Researcher: The target is a DUF1918 domain-containing protein from Nocardiaceae: MHAEPGDWLVVKGTIVDTPDDVGQIVEVRQADGGTPYRVRWLRNDHEALLFPGPDAHVVTAADKLKADSHEQSRIAELQQAIARQPQARRA

The starting nanobody, numbered sequentially along its chain, is: EVQLVESGGGVVQPGGSLRLSCVASRITFGGPYMAWYRQTPGNQRDWLATIYITGGAYYADSVKGRFTVSRDNAKNTVYLQMNSLRPEDTALYYCRDLQTDYWGQGTLVTVSS

The predicted pose of the binder on its target:
Amino acid sequence: MHAEPGDWLVVKGTIVDTPDDVGQIVEVRQADGGTPYRVRWLRNDHEALLFPGPDAHVVTAADKLKADSHEQSRIAELQQAIARQPQARRA
Amino acid sequence: EVQLVESGGGVVQPGGSLRLSCVASRITFGGPYMAWYRQTPGNQRDWLATIYITGGAYYADSVKGRFTVSRDNAKNTVYLQMNSLRPEDTALYYCRDLQTDYWGQGTLVTVSS
């Protein structure tokens, strides 16, 4: 597994309807891009030092930007018919 | 030059509501993950909410149920709807593009009678 700072770590959810956990890799200690990584999780903005398991994969910053730009274009074309966004219910 | 510009701050009474806007201008469209933070004098910036390009969102426990983040991708704009505002919500509010790590200049929200 190889990563550079700015790359993304995606961890698959293990429970049905659980979204993937996504974190930004903010530090890579090994010169060869190997683990462990310091990861800032989007879910809670916390940083942790992580040795990712087999349920995780790296998406490069460039690939993520490209994929997200393409997805955004597709969603924008469809968003006109979808007025609602997922909302957290009252806690 | 890439800029994120927050707006919509102001003075509001306790219990009131405000909607903040964050517009990504110039070259960069707002990234797949946009986030809101706030800062009071002498303190670190506190994370409030993050929104994904498709509208999925995460919230800090302190604002869950009161704040709602949303986005209009056609306008390169992210919103923070703040309801049931309290004096402790008084802060400088920032948006951040998590892909590029750019921050806006901030918009001031004051909750005071």
């Amino acid at each position: 597994m190889h990563a550079e700072p700015g790359d993304w770590l995606v961890v698959k959810g293990t429970i049905v309807d659980t979204p993937d956990d996504v974190g930004q890799i903010v530090e890579v200690r090994q010169a060869d891009g190997g683990t462990p990584y310091r990861v800032r999780w989007l879910r809670n903005d916390h940083e942790a030092l992580l040795f990712p398991g087999p349920d995780a994969h790296v998406v490069t910053a460039a690939d993520k930007l490209k994929a997200d730009s393409h997805e955004q274009s597709r969603i924008a074309e469809l968003q006109q018919a979808i007025a609602r966004q997922p909302q957290a219910r009252r806690a | 030059e890439v800029q994120l510009v927050e707006s919509g701050g102001g003075v509001v009474q306790p219990g009131g509501s405000l909607r903040l806007s964050c517009v990504a201008s110039r070259i960069t469209f707002g990234g797949p993950y946009m986030a809101w933070y706030r800062q009071t004098p002498g303190n670190q910036r506190d994370w409030l909410a993050t929104i994904y390009i498709t509208g999925g969102a995460y919230y800090a426990d302190s604002v869950k149920g009161r704040f709602t983040v949303s986005r209009d991708n056609a306008k390169n704009t992210v919103y923070l709807q703040m309801n049931s505002l309290r004096p402790e919500d008084t802060a400088l509010y920032y948006c951040r593009d998590l892909q590029t790590d750019y921050w806006g200049q901030g918009t001031l929200v004051t909750v005071s009678s």

Modeller: All the structures and binding effects here are computed predictions, not laboratory measurements.

Researcher: With the starting nanobody as the template, can I order G55→S and R96→Q without worrying about losing binding?

Modeller: No, binding is predicted to drop. G55 in CDR2 has no steady contact, while R96 in CDR3 sits near the target's R40. Removing that like-charge pairing sounds attractive, but the design has no reliable pose, so contacts can't explain the loss. The template stays.

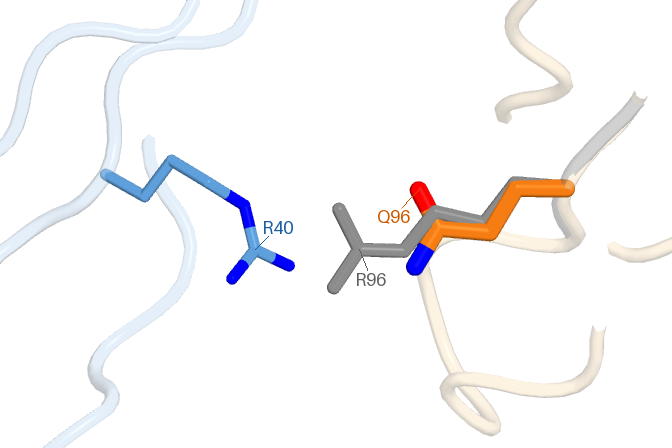
R96→Q beside the target's R40, laid onto the template's pose, with the old side chain gray, the new one orange and target residues blue. Here and below, any dashes link polar atoms that lie close in one sampled model; the text follows the consensus of the predictions, so the two can differ.

Researcher: Does combining F29→P, P32→K and Y58→Q help or hurt?

Modeller: It hurts, by prediction. In the template, F29 and P32 in CDR1 rest against the target's helical Q72 and D68, and Y58 in CDR2 against its R43. The design can't be placed with confidence. Losing aromatic surface and moving a proline could both matter.

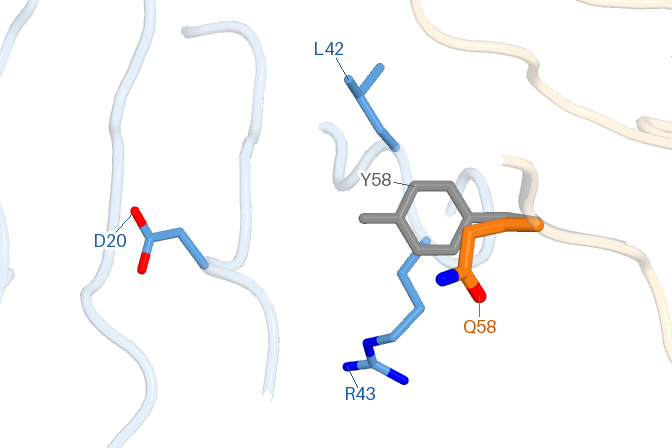
Y58→Q laid onto the template's pose, near the target's D20, L42 and R43.

Researcher: Were the binder to carry F29→R, R96→G and L98→M, how would it fare?

Modeller: Likely worse than the template. Besides altering F29 and R96, this replaces CDR3's L98, which lies against the target's L42 and hydrogen-bonds through its backbone to the target's Q24. No trustworthy pose emerges, and no single edit can be blamed.

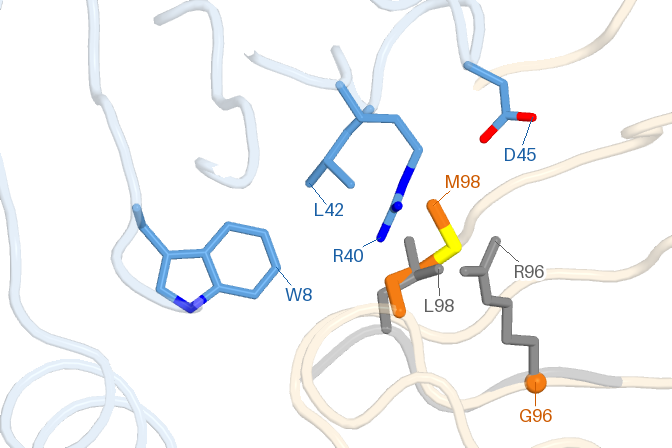
L98→M and R96→G laid onto the template's pose, with the target's W8, R40, L42 and D45.

Researcher: Can I order Y58→D with R96→I and keep binding?

Modeller: No, I expect weaker binding. Aspartate might in principle pair with the target's R43, but it gives up the ring that lies against that residue. With the pose uncertain, there is no evidence for a salt bridge.

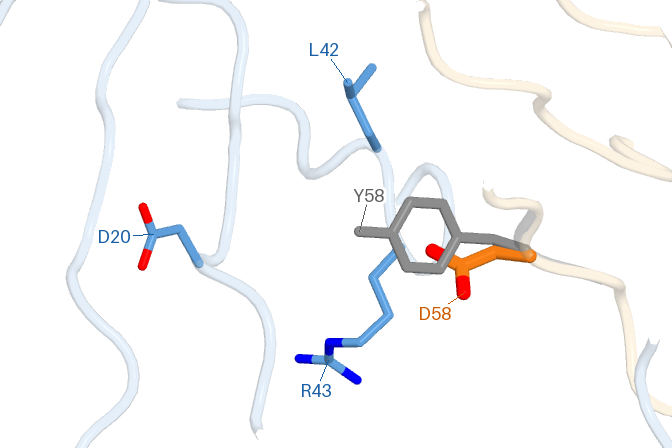
Y58→D laid onto the template's pose, near the target's D20, L42 and R43.

Researcher: What about Y58→N with R96→A: help or hurt?

Modeller: Predicted to hurt, again without a dependable pose. Glutamine, aspartate and asparagine all lack Y58's broad face for the target's R43, which may be the common cost, though each comes with other edits. Removing R96's charge has brought no visible benefit either.

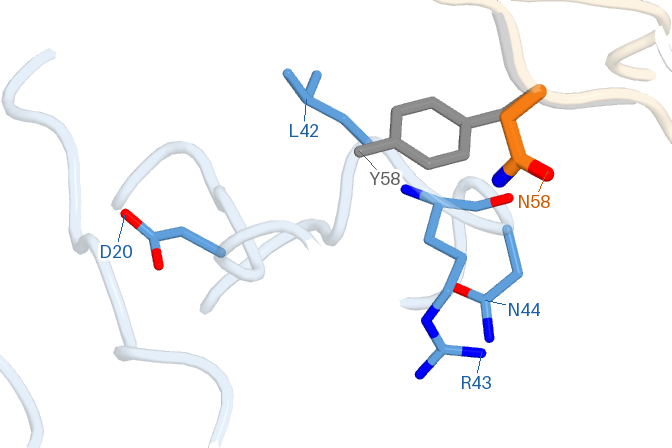
Y58→N laid onto the template's pose, with the target's D20, L42, R43 and N44.

Researcher: How would a binder with F29→I and Y33→L fare?

Modeller: Probably worse than the template. Y33 in CDR1 nestles among the target's W8, V22, L42 and K64, hydrogen-bonding to K64. Leucine keeps the hydrophobic character but can't make that bond, and isoleucine removes the ring facing the target's Q72. The pose is unresolved, so these are only possible causes.

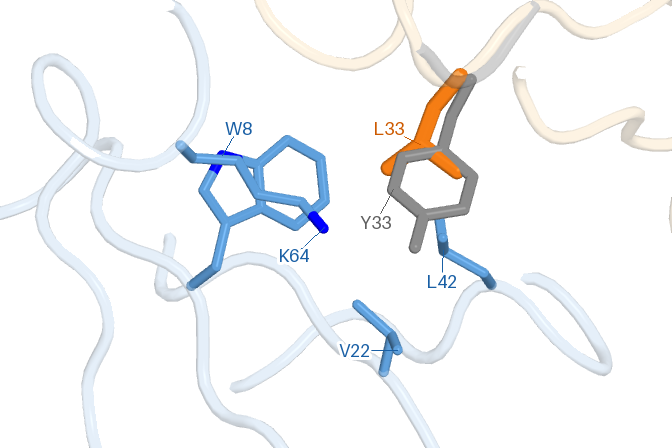
Y33→L laid onto the template's pose, among the target's W8, V22, L42 and K64.

Researcher: Can I order T54→S and G56→Y without losing binding?

Modeller: Yes, predicted binding improves. In CDR2, position 54 gives up its contact with the target's I75, but Y56 reaches the target's loop at T18 and P19, where glycine had no steady contact. The binder's Y52 now meets P19 too. Aromatic rings stack well on proline, which plausibly outweighs the loss. This becomes the template.

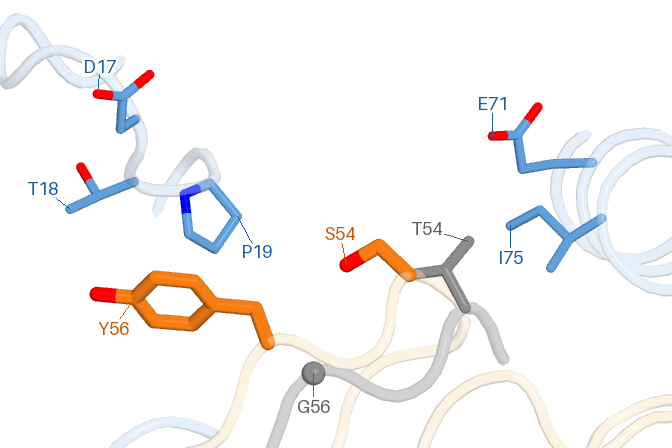
G56→Y and T54→S, with the target's D17, T18, P19, E71 and I75.

Researcher: Do Y33→N and I53→P help or hurt?

Modeller: They hurt badly in the prediction. Y33's ring leaves the patch around the target's W8 and L42, and CDR2 loses I53, which lies along the target's E71, Q72 and I75. Shrinking both may leave too little support, since no convincing pose remains. The template is unchanged.

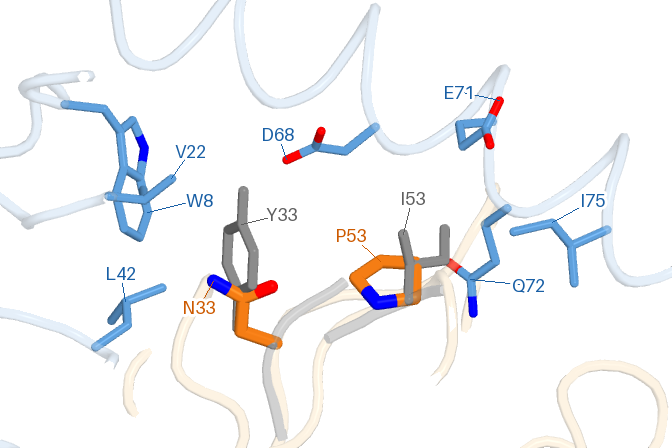
Y33→N and I53→P laid onto the template's pose, with the target's W8, V22, L42, D68, E71, Q72 and I75.

Researcher: Were the binder to carry G30→F and Y33→F, how would it compare?

Modeller: Likely far worse than the template. Phenylalanine at 33 lacks the hydroxyl for bonding to the target's K64. At 30, a bulky ring replaces a flexible CDR1 glycine that only grazes the target's Q72. The predicted placement is too uncertain to say which matters.

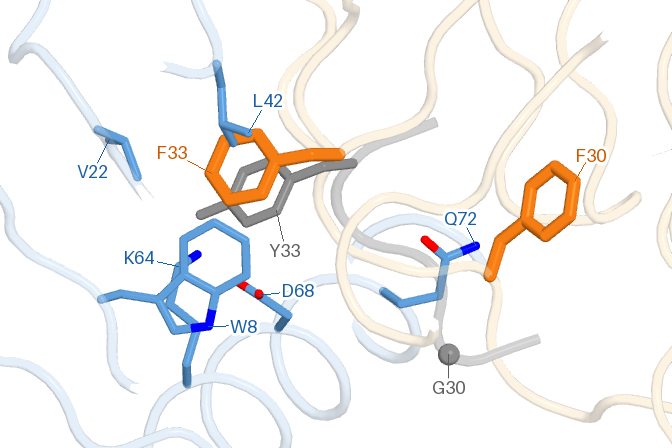
Y33→F and G30→F, with the target's W8, V22, L42, K64, D68 and Q72.

Researcher: Can I safely order Y52→R and D101→N?

Modeller: Yes, binding should improve. R52 keeps the contact with the target's P19 and adds a hydrogen bond to the backbone of its D20. In CDR3, N101 brushes the target's Q24 and R40, where aspartate had no steady contact.

Elsewhere, the binder's Y58 gains contact with the target's L42, while T50 loses a hydrogen bond to it and L98 stops packing on it. L98 regains its backbone bond to the target's Q24, and Q99 leaves the target's L65. Arginine's long reach toward a backbone carbonyl may help, but the edits share the credit. Both enter the template.

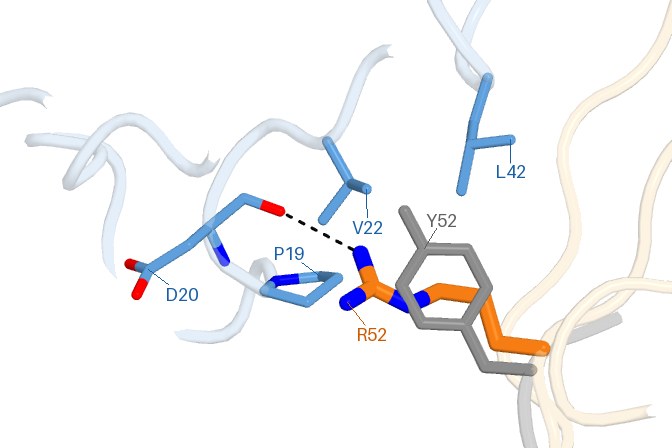
Y52→R, with the target's P19, D20, V22 and L42.

Researcher: On this template, do Y33→N and I53→P help or hurt?

Modeller: Here they are predicted to help. N33 gives up the target's W8, V22 and K64, but keeps L42 and hydrogen-bonds to D68. P53 shifts from the target's E71 and Q72 to D68 as well. The binder's T50 settles against the target's L42, while Q99 loses its packing with W8.

The same pair fares far worse without R52 and N101, so its effect depends on context. Perhaps R52's hold on the target's loop makes the tyrosine dispensable. Both edits carry forward.

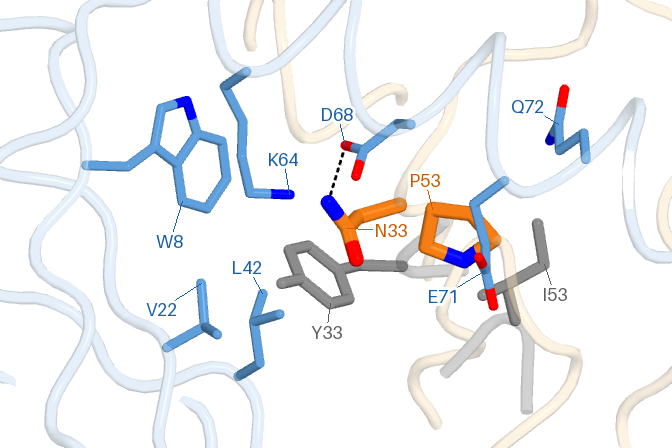
Y33→N and I53→P, with the target's W8, V22, L42, K64, D68, E71 and Q72.

Researcher: How would the binder fare with G30→R and P32→L?

Modeller: Likely worse than the template. R30 reaches the target's S69 and Q72, with a backbone hydrogen bond to S69, where glycine had no steady contact. The binder's P53 and Q99 gain hydrogen bonds to the target's Q72 and W8, respectively. But L32 only skims the target's L65, whereas proline sat against D68, and T50 slips off the target's L42. Those losses may outweigh the gains. The template stays.

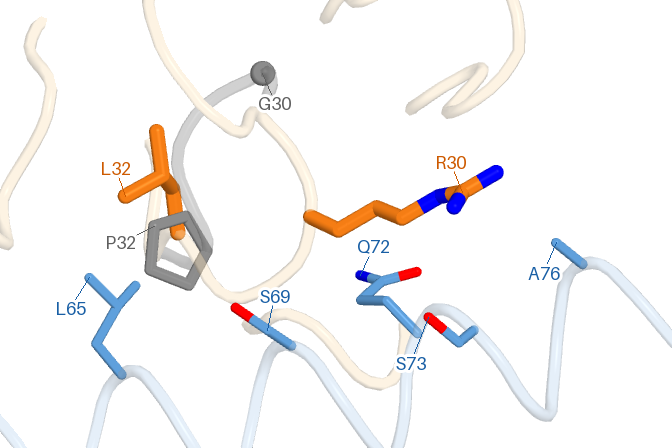
G30→R and P32→L, with the old binder laid onto the new pose beside the target's L65, S69, Q72, S73 and A76.

Researcher: Can I order P53→L and Y56→D without worrying about binding?

Modeller: No, predicted binding falls sharply, and no credible pose is left. These CDR2 residues rest on the target's D68 and P19, respectively. My inference is that aspartate is a poor partner for P19, with the acidic D17 and D20 nearby, though losing the rigid P53 could also contribute.

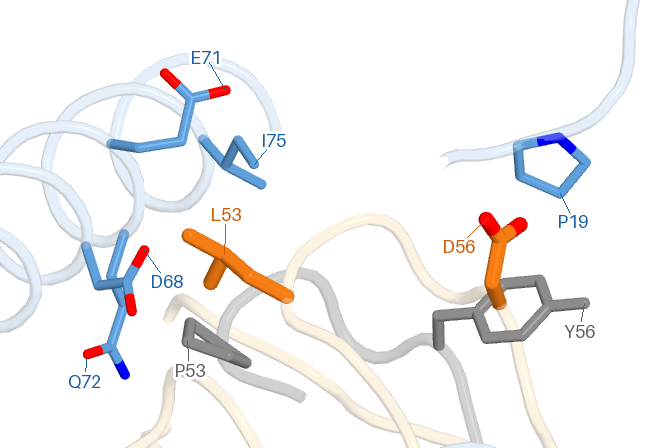
P53→L and Y56→D, with the target's P19, D68, E71, Q72 and I75.

Researcher: Does the set G31→R, P53→V and Q99→M help or hurt?

Modeller: It is predicted to hurt greatly. Q99 in CDR3 touches the target's L65 and makes hydrogen bonds with Q24 and the backbone of A61. Methionine lies against the target's W8, K64 and L65 but makes neither bond. V53 moves from the target's D68 to E71 and Q72, and the binder's N33 loses the target's L42.

The binder's N76 and the backbone of R31 do bond to the target's Q72, which G31 only grazed. That apparently can't compensate, perhaps because Q99's polar contacts position CDR3.

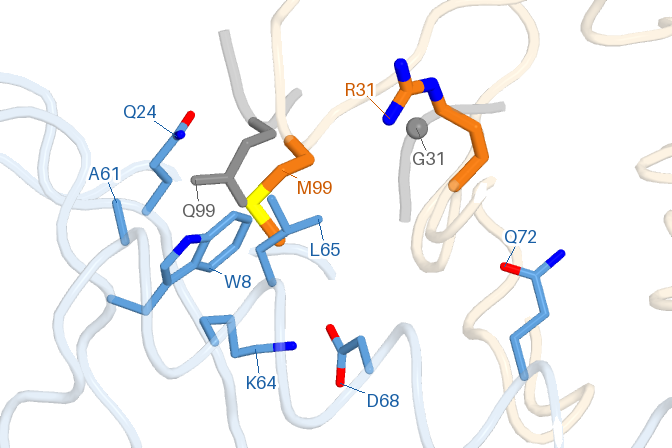
Q99→M and G31→R, with the target's W8, Q24, A61, K64, L65, D68 and Q72.

Researcher: Were the binder to carry G30→R, P32→L and T100→Y, how would it fare?

Modeller: Likely better than the template. Y100 in CDR3 lies against the target's L65, where threonine had no steady contact. R30 rests along the target's Q72 and S73, hydrogen-bonding to S73, while L32 again trades D68 for a faint touch on L65. The binder's Q99 gains a bond to the target's W8, and its N73 leaves the target's Q72.

Without T100→Y, the other two edits lose to the same template, so the tyrosine makes the difference, probably by covering the hydrophobic leucine. All three join the template.

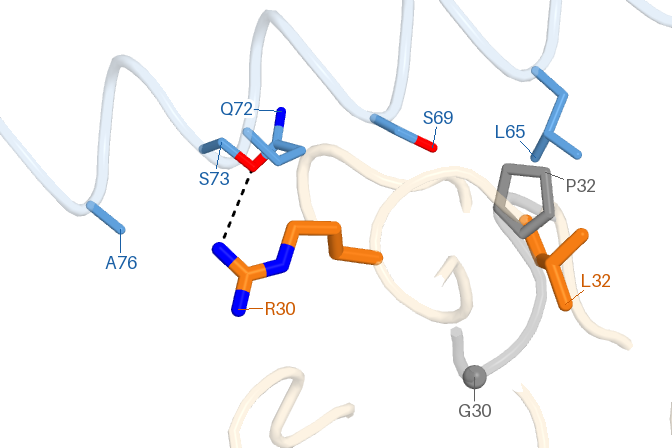
G30→R and P32→L, with the old binder laid onto the new pose near the target's L65, S69, Q72, S73 and A76.

Researcher: Can I order L32→N, R52→Y and Q99→T and keep binding?

Modeller: No, I expect a large drop. L32 contributes little contact, but R52 spans the target's P19 and L42 and bonds to the D20 backbone, and Q99 ties together the target's W8, Q24 and A61. Tyrosine and the shorter threonine may not reproduce those bonds, though there is no firm pose to confirm it.

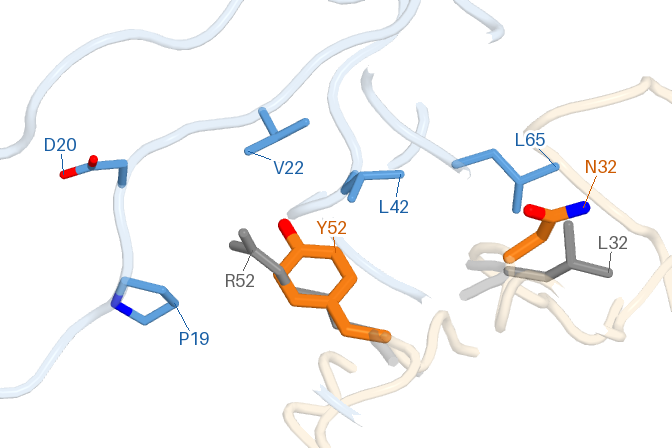
R52→Y and L32→N laid onto the template's pose, with the target's P19, D20, V22, L42 and L65.

Researcher: Do G31→S and S54→I help or hurt?

Modeller: They hurt substantially, by prediction. S31 presses on the target's L65, D68 and S69, which glycine only brushes. I54 meets the target's E71 and I75, where serine just grazed Q72. The binder's Q99 gains packing on the target's W8 but loses its bond to A61, while R30 and T50 lose packing on the target's S73 and L42, respectively. Extra bulk against the helix may push the binder out of register. The template stays.

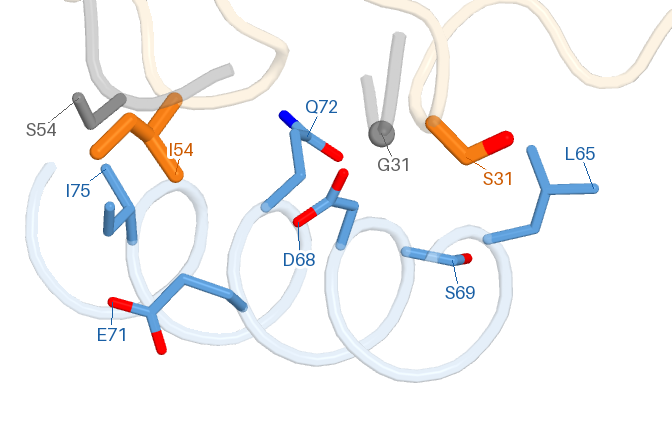
G31→S and S54→I, with the target's L65, D68, S69, E71, Q72 and I75.

Researcher: Which design is best overall?

Modeller: The one carrying G30→R, P32→L, Y33→N, Y52→R, I53→P, T54→S, G56→Y, T100→Y and D101→N. It has a confident pose and is predicted to bind far better than the start: EVQLVESGGGVVQPGGSLRLSCVASRITFRGLNMAWYRQTPGNQRDWLATIRPSGYAYYADSVKGRFTVSRDNAKNTVYLQMNSLRPEDTALYYCRDLQYNYWGQGTLVTVSS

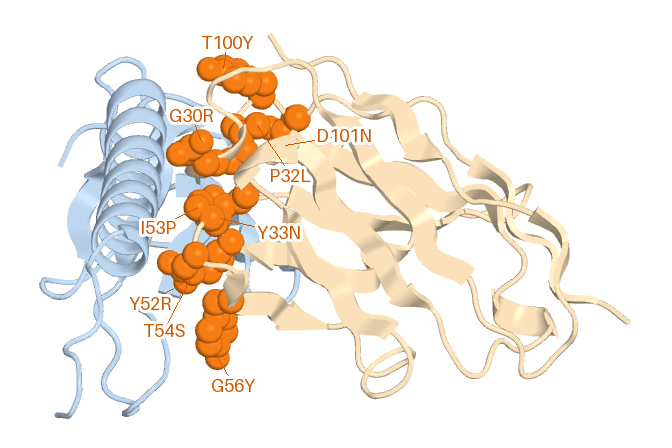
The final complex, with the target pale blue, the binder pale orange and side chains that differ from the start as orange spheres.

Researcher: So what does this target want from a binder?

Modeller: The predictions favor aromatic rings on its exposed surfaces: the binder's Y56 on the target's P19, Y58 on L42 and R43, and Y100 on L65. The framework's W47 covers the target's R43 to D45, and its Y37 bonds to D45. Neither was varied.

They also favor polar side chains that reach specific partners: the binder's R52 to the target's D20 backbone, Q99 to W8 and the A61 backbone, N101 to Q24 and R40, and R30 to S73. Compact N33 and P53 suit the target's L42 and D68, but are favored only with R52 and N101 present.

The predictions disfavor designs that swap Y56 or Y58 for smaller polar residues, replace Q99, or enlarge G31 or S54 against the helix. Even R96, despite its like charge beside the target's R40, is never replaced with a predicted gain. Most of this rests on combined edits, so check each change in the context that will carry it.